# Side-chain edits in a minibinder against an AbiEi antitoxin

The starting design was a 64-residue helical minibinder directed at a Bacteroidota transcriptional regulator, the AbiEi antitoxin of a type IV toxin-antitoxin system. All structures and binding effects described here were computed, and none was measured.

Target sequence: MIEFVMATDFIYRLYRDKRTVFTLQEIGMLTDEPDFTRLRQRIHYFVKKGRLKNLRRGIYSKEEYSPEELACKIYAPSYISLEYVLQKSGVIFQYSSQITAVSYLSRIIEVDGISLQYRKIKNNILYDVTGINRNDSGINIASPERAFLDCLYLNKRITPGSVHNLNKDIIRKMILLYKSETLKKSAEIFF

Starting binder sequence: MTRKYWMWFYDRLSPEQKERFDKAAKILEEKGIDVDEVLDKFFNFGTTSESLLFFIEVQAELAQ

Folding the sequences together gives this model.
């Protein structure tokens, strides 16, 4: 009886949270379980029951989860940027299901059939909040202007679709965070 | 009552790591930065105790 009540409270606390993807430590915090041995046992019980998924080591999700949340959890800090954002905002005309992000390392991985690409960027840019939407579900996603500048800074080739969707005044101010004259010259070609 | 997200991870730092955290926090305070507001943003930057320490040290470095 006590284990049934505790198991019910455990999964209830996770499912009432808006998030759909969690790290092991986040689950420990949400369920008030500091003993990681006991925590893993409880998680594995619900994975066997199909109420949670173990997407990779230390990353767990609800049955239905947001791939954008996953992208921001695998390597933290990170934010979704680059081609993924530019494609969705109409700045480029590429069609790809790959989620692209910026982080402290460069890596291409596949998790649960989802392709994820991370590009390394230095800390003064990675931790700057300018032009990044950060919600209470842990999704960090760049504005089209930030994603455009990230691409140029990282020397990614951009096949022009419509750079007219970008706000020039925002770009002129935002470009300063990169502290790069090469980036300024590269961006001027498009404006 | 409600514990802030970052406090859970702070409690799990070693004594030496807490000293590093406190030094970084003091640097931010000396720059006139509201440390509580900075730490509230940790939610979107990290999910482990080591990432909390790294986060505040990066913030202190960038403030200088």

Binder helix 1 laid Y5, W8 and F9 against the target between Q25 and P34. From helix 3, F43, N44 and F45 reached the region around target R134, with F45 also touching target P77 and Y127. In the following loop, T47 rested on target T23, E26 and K73. Helix 4 hydrogen-bonded to target Q25 through the backbone of S49 and set F55, V58 and L62 along the target helix bearing N123, N124 and Y127.

## Step 1: W to M at position 8

Binder W8 lay against target G28, M29, D32 and P34. With methionine there, the binder was predicted to bind far more loosely, and the start remained the running best. No reliable pose emerged, but a thin, flexible chain probably could not cover this patch as the indole had.

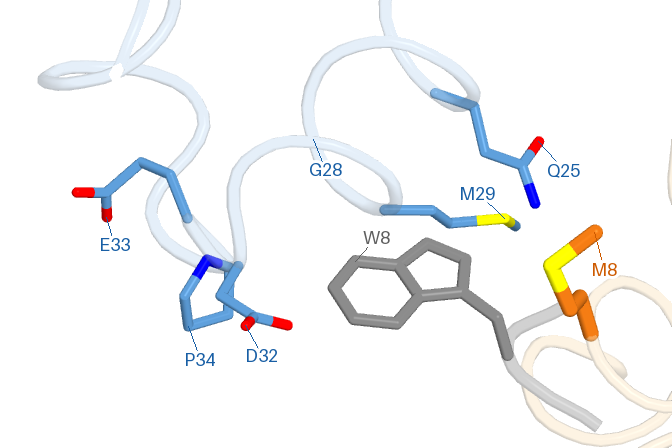
W to M at position 8, with the old side chain in gray, the new in orange, and target residues including G28, M29 and P34 in blue. Dashes in these pictures mark polar contacts in a single prediction; only those that persist from model to model count as bonds in the text.

## Step 2: F to Y at position 43

In helix 3, binder F43 touched target R19, D136 and G138. Relative to the running best, tyrosine seemed to strongly disfavor the modelled complex, and it was dropped. The binder could not be placed with confidence; perhaps the rigid ring held the added hydroxyl where it did not fit.

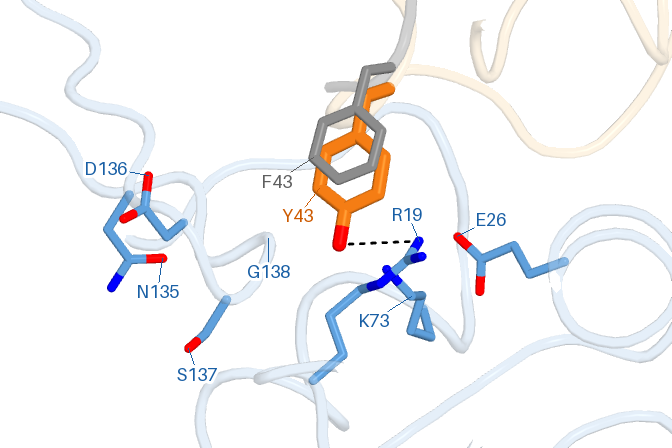
F to Y at position 43, near target R19, D136 and G138.

## Step 3: F to W at position 45

Binder F45, also in helix 3, sat among target P77, Y127 and R134. Following the edit to tryptophan, the binder was expected to bind less tightly, so F45 stayed. The pose was uncertain, though the larger ring system may have matched this site poorly.

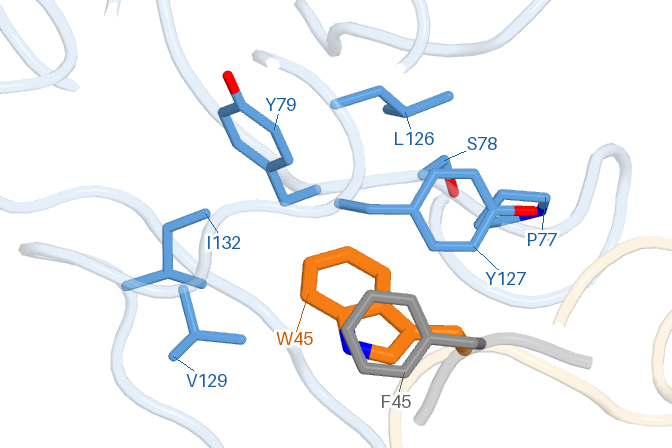
F to W at position 45, near target P77, S78 and Y127.

## Step 4: F to V at position 45

Valine next replaced the same ring between target P77, Y127 and R134. Introduced into the running best, it produced a predicted loss in binding and was set aside. There was no dependable pose, but losses with both larger and smaller residues suggested a site shaped for a phenyl ring.

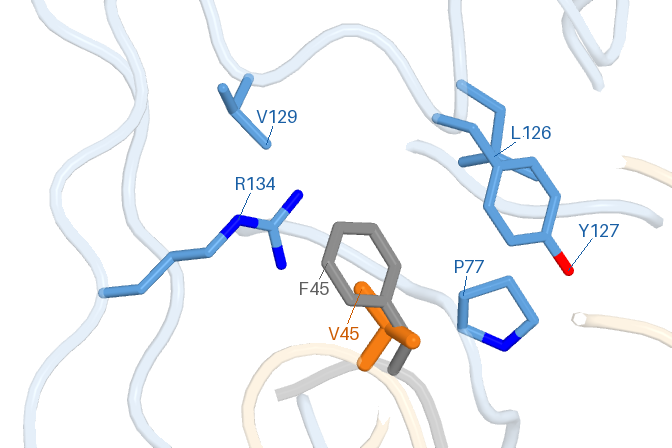
F to V at position 45, near target P77, Y127 and R134.

## Step 5: R to L at position 12

Binder R12, in helix 1, only grazed target P34. Leucine made the design a poorer predicted binder than the running best, and arginine was retained. With no trustworthy pose and so little contact to lose, the interface did not explain the result.

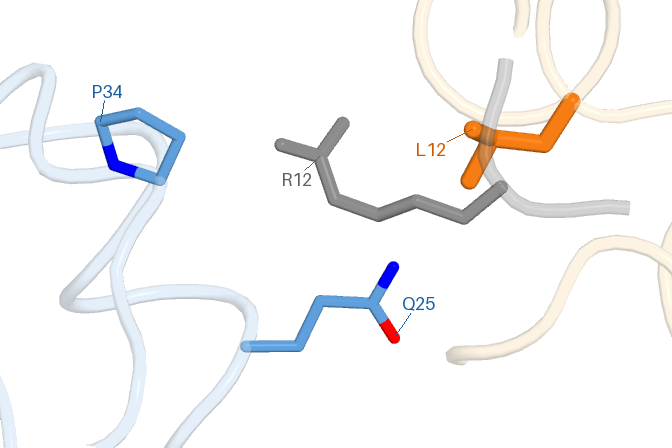
R to L at position 12, with target Q25 and P34.

## Step 6: W to S at position 8

Serine removed the binder indole that covered target G28, M29, D32 and P34. Computed binding after this edit was greatly reduced, and W8 stayed. The variant had no well-defined pose; a small polar residue presumably left the patch bare.

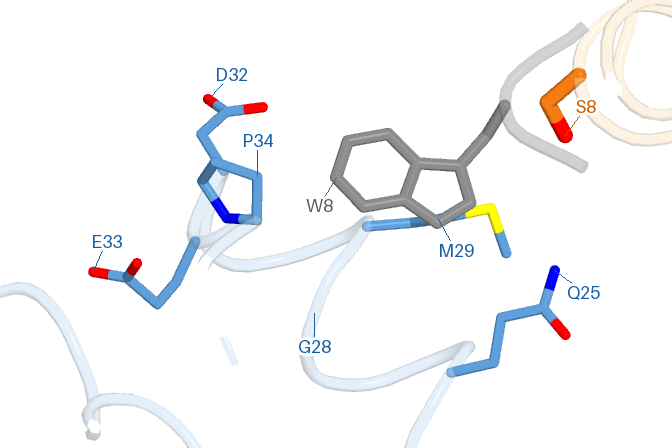
W to S at position 8, near target G28, M29 and P34.

## Step 7: T to L at position 48

Binder T48, in the loop before helix 4, brushed target Q25. The leucine variant was predicted to bind more loosely and was not kept. Its placement was unsure, and the faint original contact offered little explanation. Threonine may help to start the helix, as it often does.

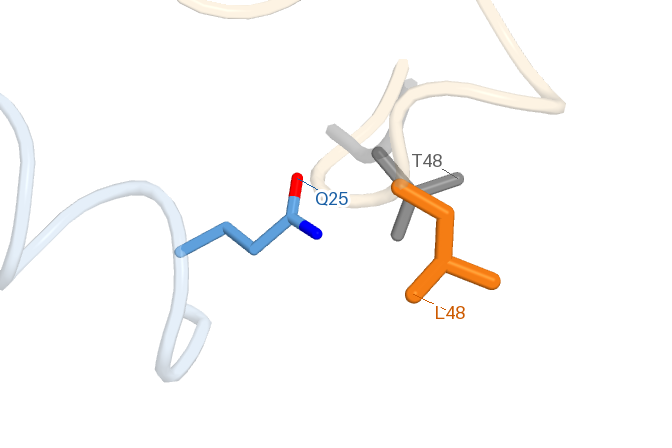
T to L at position 48, overlaid on the earlier design's pose, with target Q25.

## Step 8: F to K at position 43

Lysine replaced the binder ring lying against target R19, D136 and G138. The edit seemed to favor complex formation in the prediction, and this variant became the running best. K43 made no lasting target contact, while binder F9 picked up target M29. Taken with the tyrosine result, this suggested that the polar patch suited aromatic rings poorly, whereas lysine could swing into solvent.

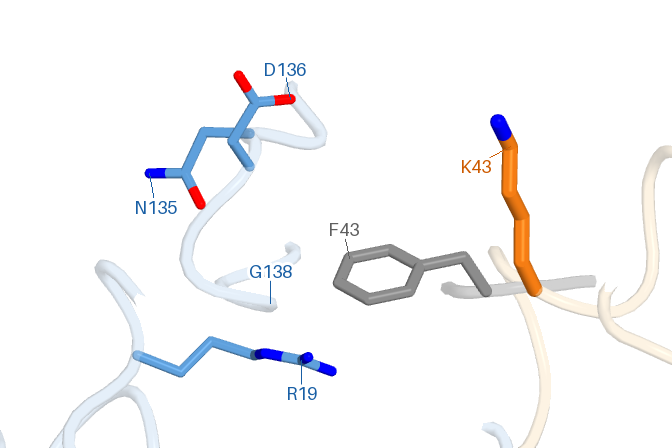
F to K at position 43, near target R19, D136 and G138.

## Step 9: Y to W at position 5

Binder Y5, in helix 1, leaned on target M29. Following the edit to tryptophan, the binder was expected to hold less tightly, so Y5 remained. W5 only skimmed M29, and binder W8 traded target P34 for Q25 and F36. Binder K41 gained a backbone hydrogen bond to target R134, but binder N44 and F45 lost their packing against target R134 and P77, respectively. The bulkier ring may have nudged the whole binder.

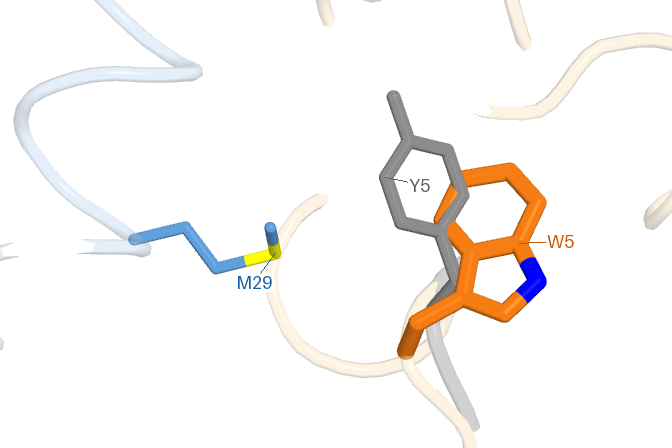
Y to W at position 5, with target M29.

## Step 10: W to L at position 8

In the running best, W8 spanned target G28, M29, D32, E33 and P34. Introducing leucine produced a large loss in computed binding, and the edit was discarded. Again no reliable pose was found. Hydrophobicity alone appeared insufficient, since all three replacements lacked the indole's broad, flat face.

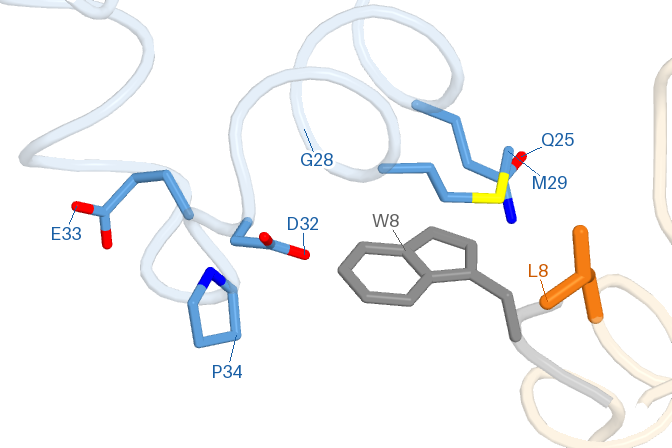
W to L at position 8, near target M29, E33 and P34.

## Step 11: G to I at position 46

Binder G46, in the loop after helix 3, lightly touched target A76. Isoleucine made the design a far better predicted binder and joined K43 in the running best.

I46 itself only brushed target E26. Elsewhere, binder W8 gained a hydrogen bond to the backbone of target Q25, the binder K41 backbone bonded to target R134, and binder F42 met target Y127. Binder Y5 and N44 stopped packing against target M29 and R134, respectively. The benefit was probably indirect, with a beta-branched residue restraining a loop that glycine had left flexible.

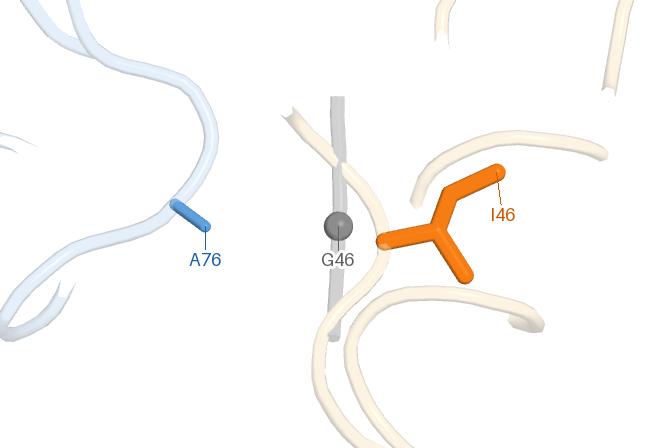
G to I at position 46, with target A76.

## Step 12: S to F at position 51

Binder S51, in helix 4, just reached target A76. With phenylalanine, the binder was modelled as binding far more loosely, and serine stayed. F51 did pack against target A76 and P77, and binder N44 gained hydrogen bonds to target R19 and the D136 backbone. However, binder W8 lost its bond to target Q25, and binder R12 and F42 came away from target P34 and Y127, respectively. The ring likely acted as a wedge.

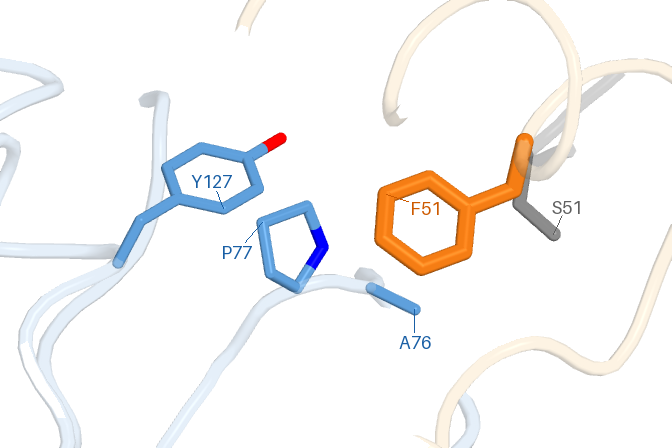
S to F at position 51, with target A76, P77 and Y127.

## Step 13: I to H at position 46

Binder I46 had only glancing contact with target E26. Relative to the running best, histidine seemed to strongly disfavor the computed complex, so isoleucine was kept. H46 found no consistent partner, and binder L62 lost target N123. These small changes hardly explained the drop, although histidine may have shaped the loop less well.

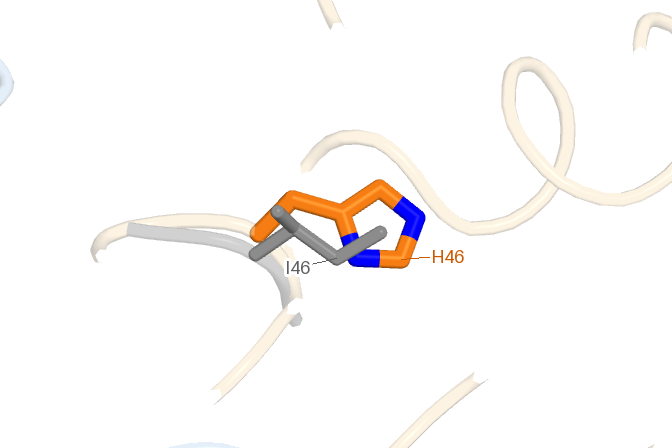
I to H at position 46, with no target residue near enough to be drawn.

## Step 14: F to I at position 42

Binder F42, in helix 3, rested on target Y127 and V129. After the edit to isoleucine, the binder was expected to bind much less tightly, and F42 remained. I42 merely grazed target V129 and R134, binder F54 exchanged target Y104 for Y127, and binder L62 left target N123. The shorter side chain apparently could not reach the target's aromatic ring.

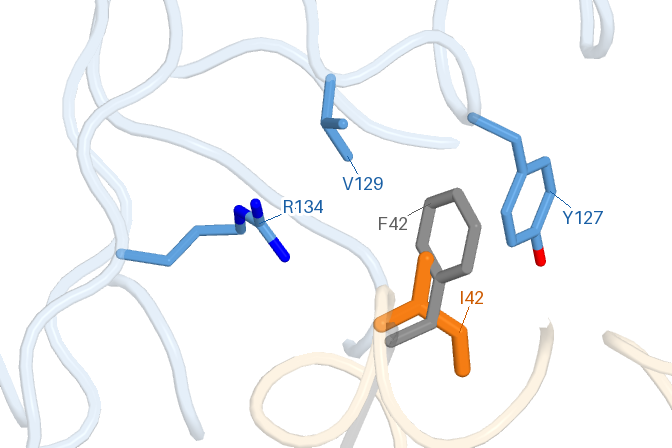
F to I at position 42, with target Y127, V129 and R134.

## Step 15: F to T at position 55

Binder F55, in helix 4, also lay against target Y127. Introduced into the running best, threonine produced a predicted gain in binding and was carried forward. T55 still packed against Y127 and added a hydrogen bond to it. Binder F45, S51 and F54 gained target S78, A76 and Y127, respectively, while binder W8 lost target D32 and binder L62 lost target N123. The smaller residue probably offered the tyrosine a polar partner while letting its neighbors settle closer.

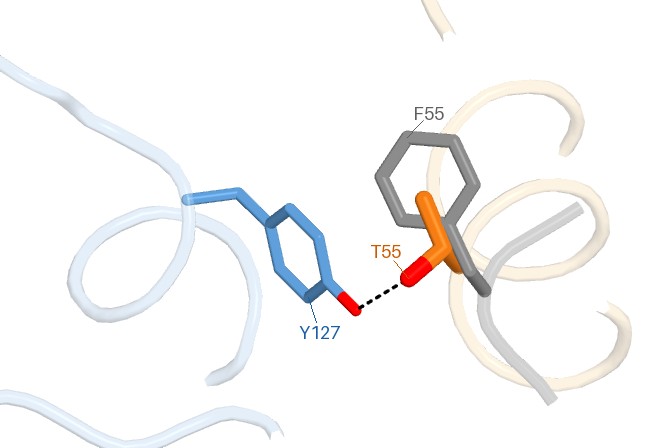
F to T at position 55, with target Y127.

## Step 16: T to K at position 47

In the binder loop, T47 made a backbone hydrogen bond to target T23 and nestled against target E26 and K73. Predicted binding after the edit to lysine was sharply reduced, leaving the running best unchanged. No convincing pose resulted. A long cationic chain may have been crowded here, or repelled by target K73 despite the nearby E26.

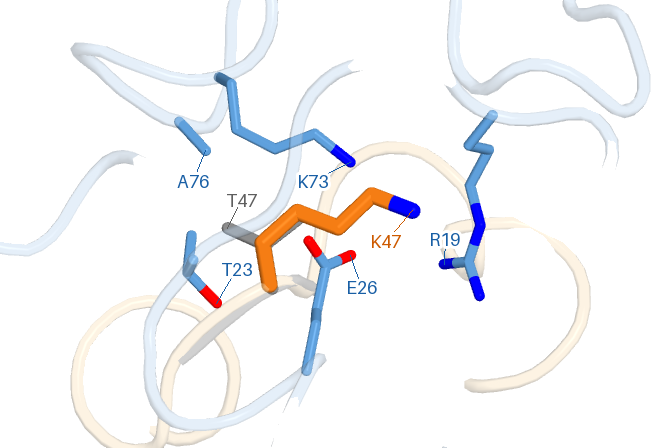
T to K at position 47, overlaid on the earlier design's pose, near target T23, E26 and K73.

## The resulting design and the target's preferences

The best design overall came from step 15 and combined F to K at position 43, G to I at position 46 and F to T at position 55. It was predicted to bind far better than the start, with a confidently modelled interface.

Final binder sequence: MTRKYWMWFYDRLSPEQKERFDKAAKILEEKGIDVDEVLDKFKNFITTSESLLFTIEVQAELAQ

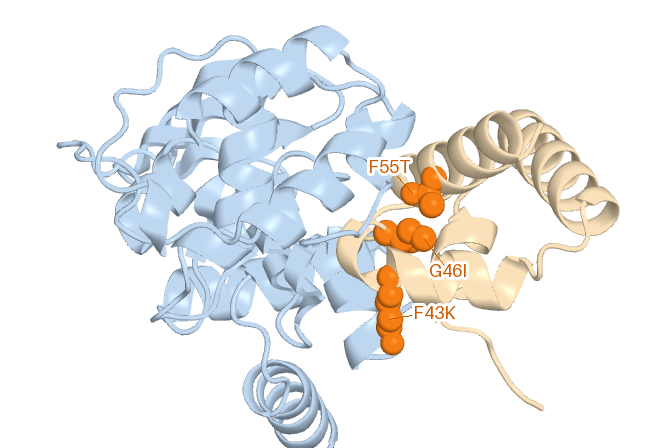
The whole final complex, with the target in pale blue, the binder in pale orange, and side chains that differ from the start as orange spheres.

The predictions favored aromatic anchors on two target surfaces: tryptophan at binder position 8 over target G28 to P34, and phenylalanines at binder positions 42 and 45 around target Y127. Threonine at binder position 55 complemented that tyrosine. Binder F9, K41, N44, S49, F54, V58 and L62 also contacted the target but were never varied.

In the binder loop, the predictions preferred isoleucine at 46 and threonines at 47 and 48. Elsewhere on the binder they favored tyrosine at 5, arginine at 12, a flexible lysine at 43 and a small serine at 51. They argued against shrinking the anchors, enlarging 45, placing lysine at 47, or putting aromatic bulk at 43, 51 or 55, even where such a ring made contacts of its own.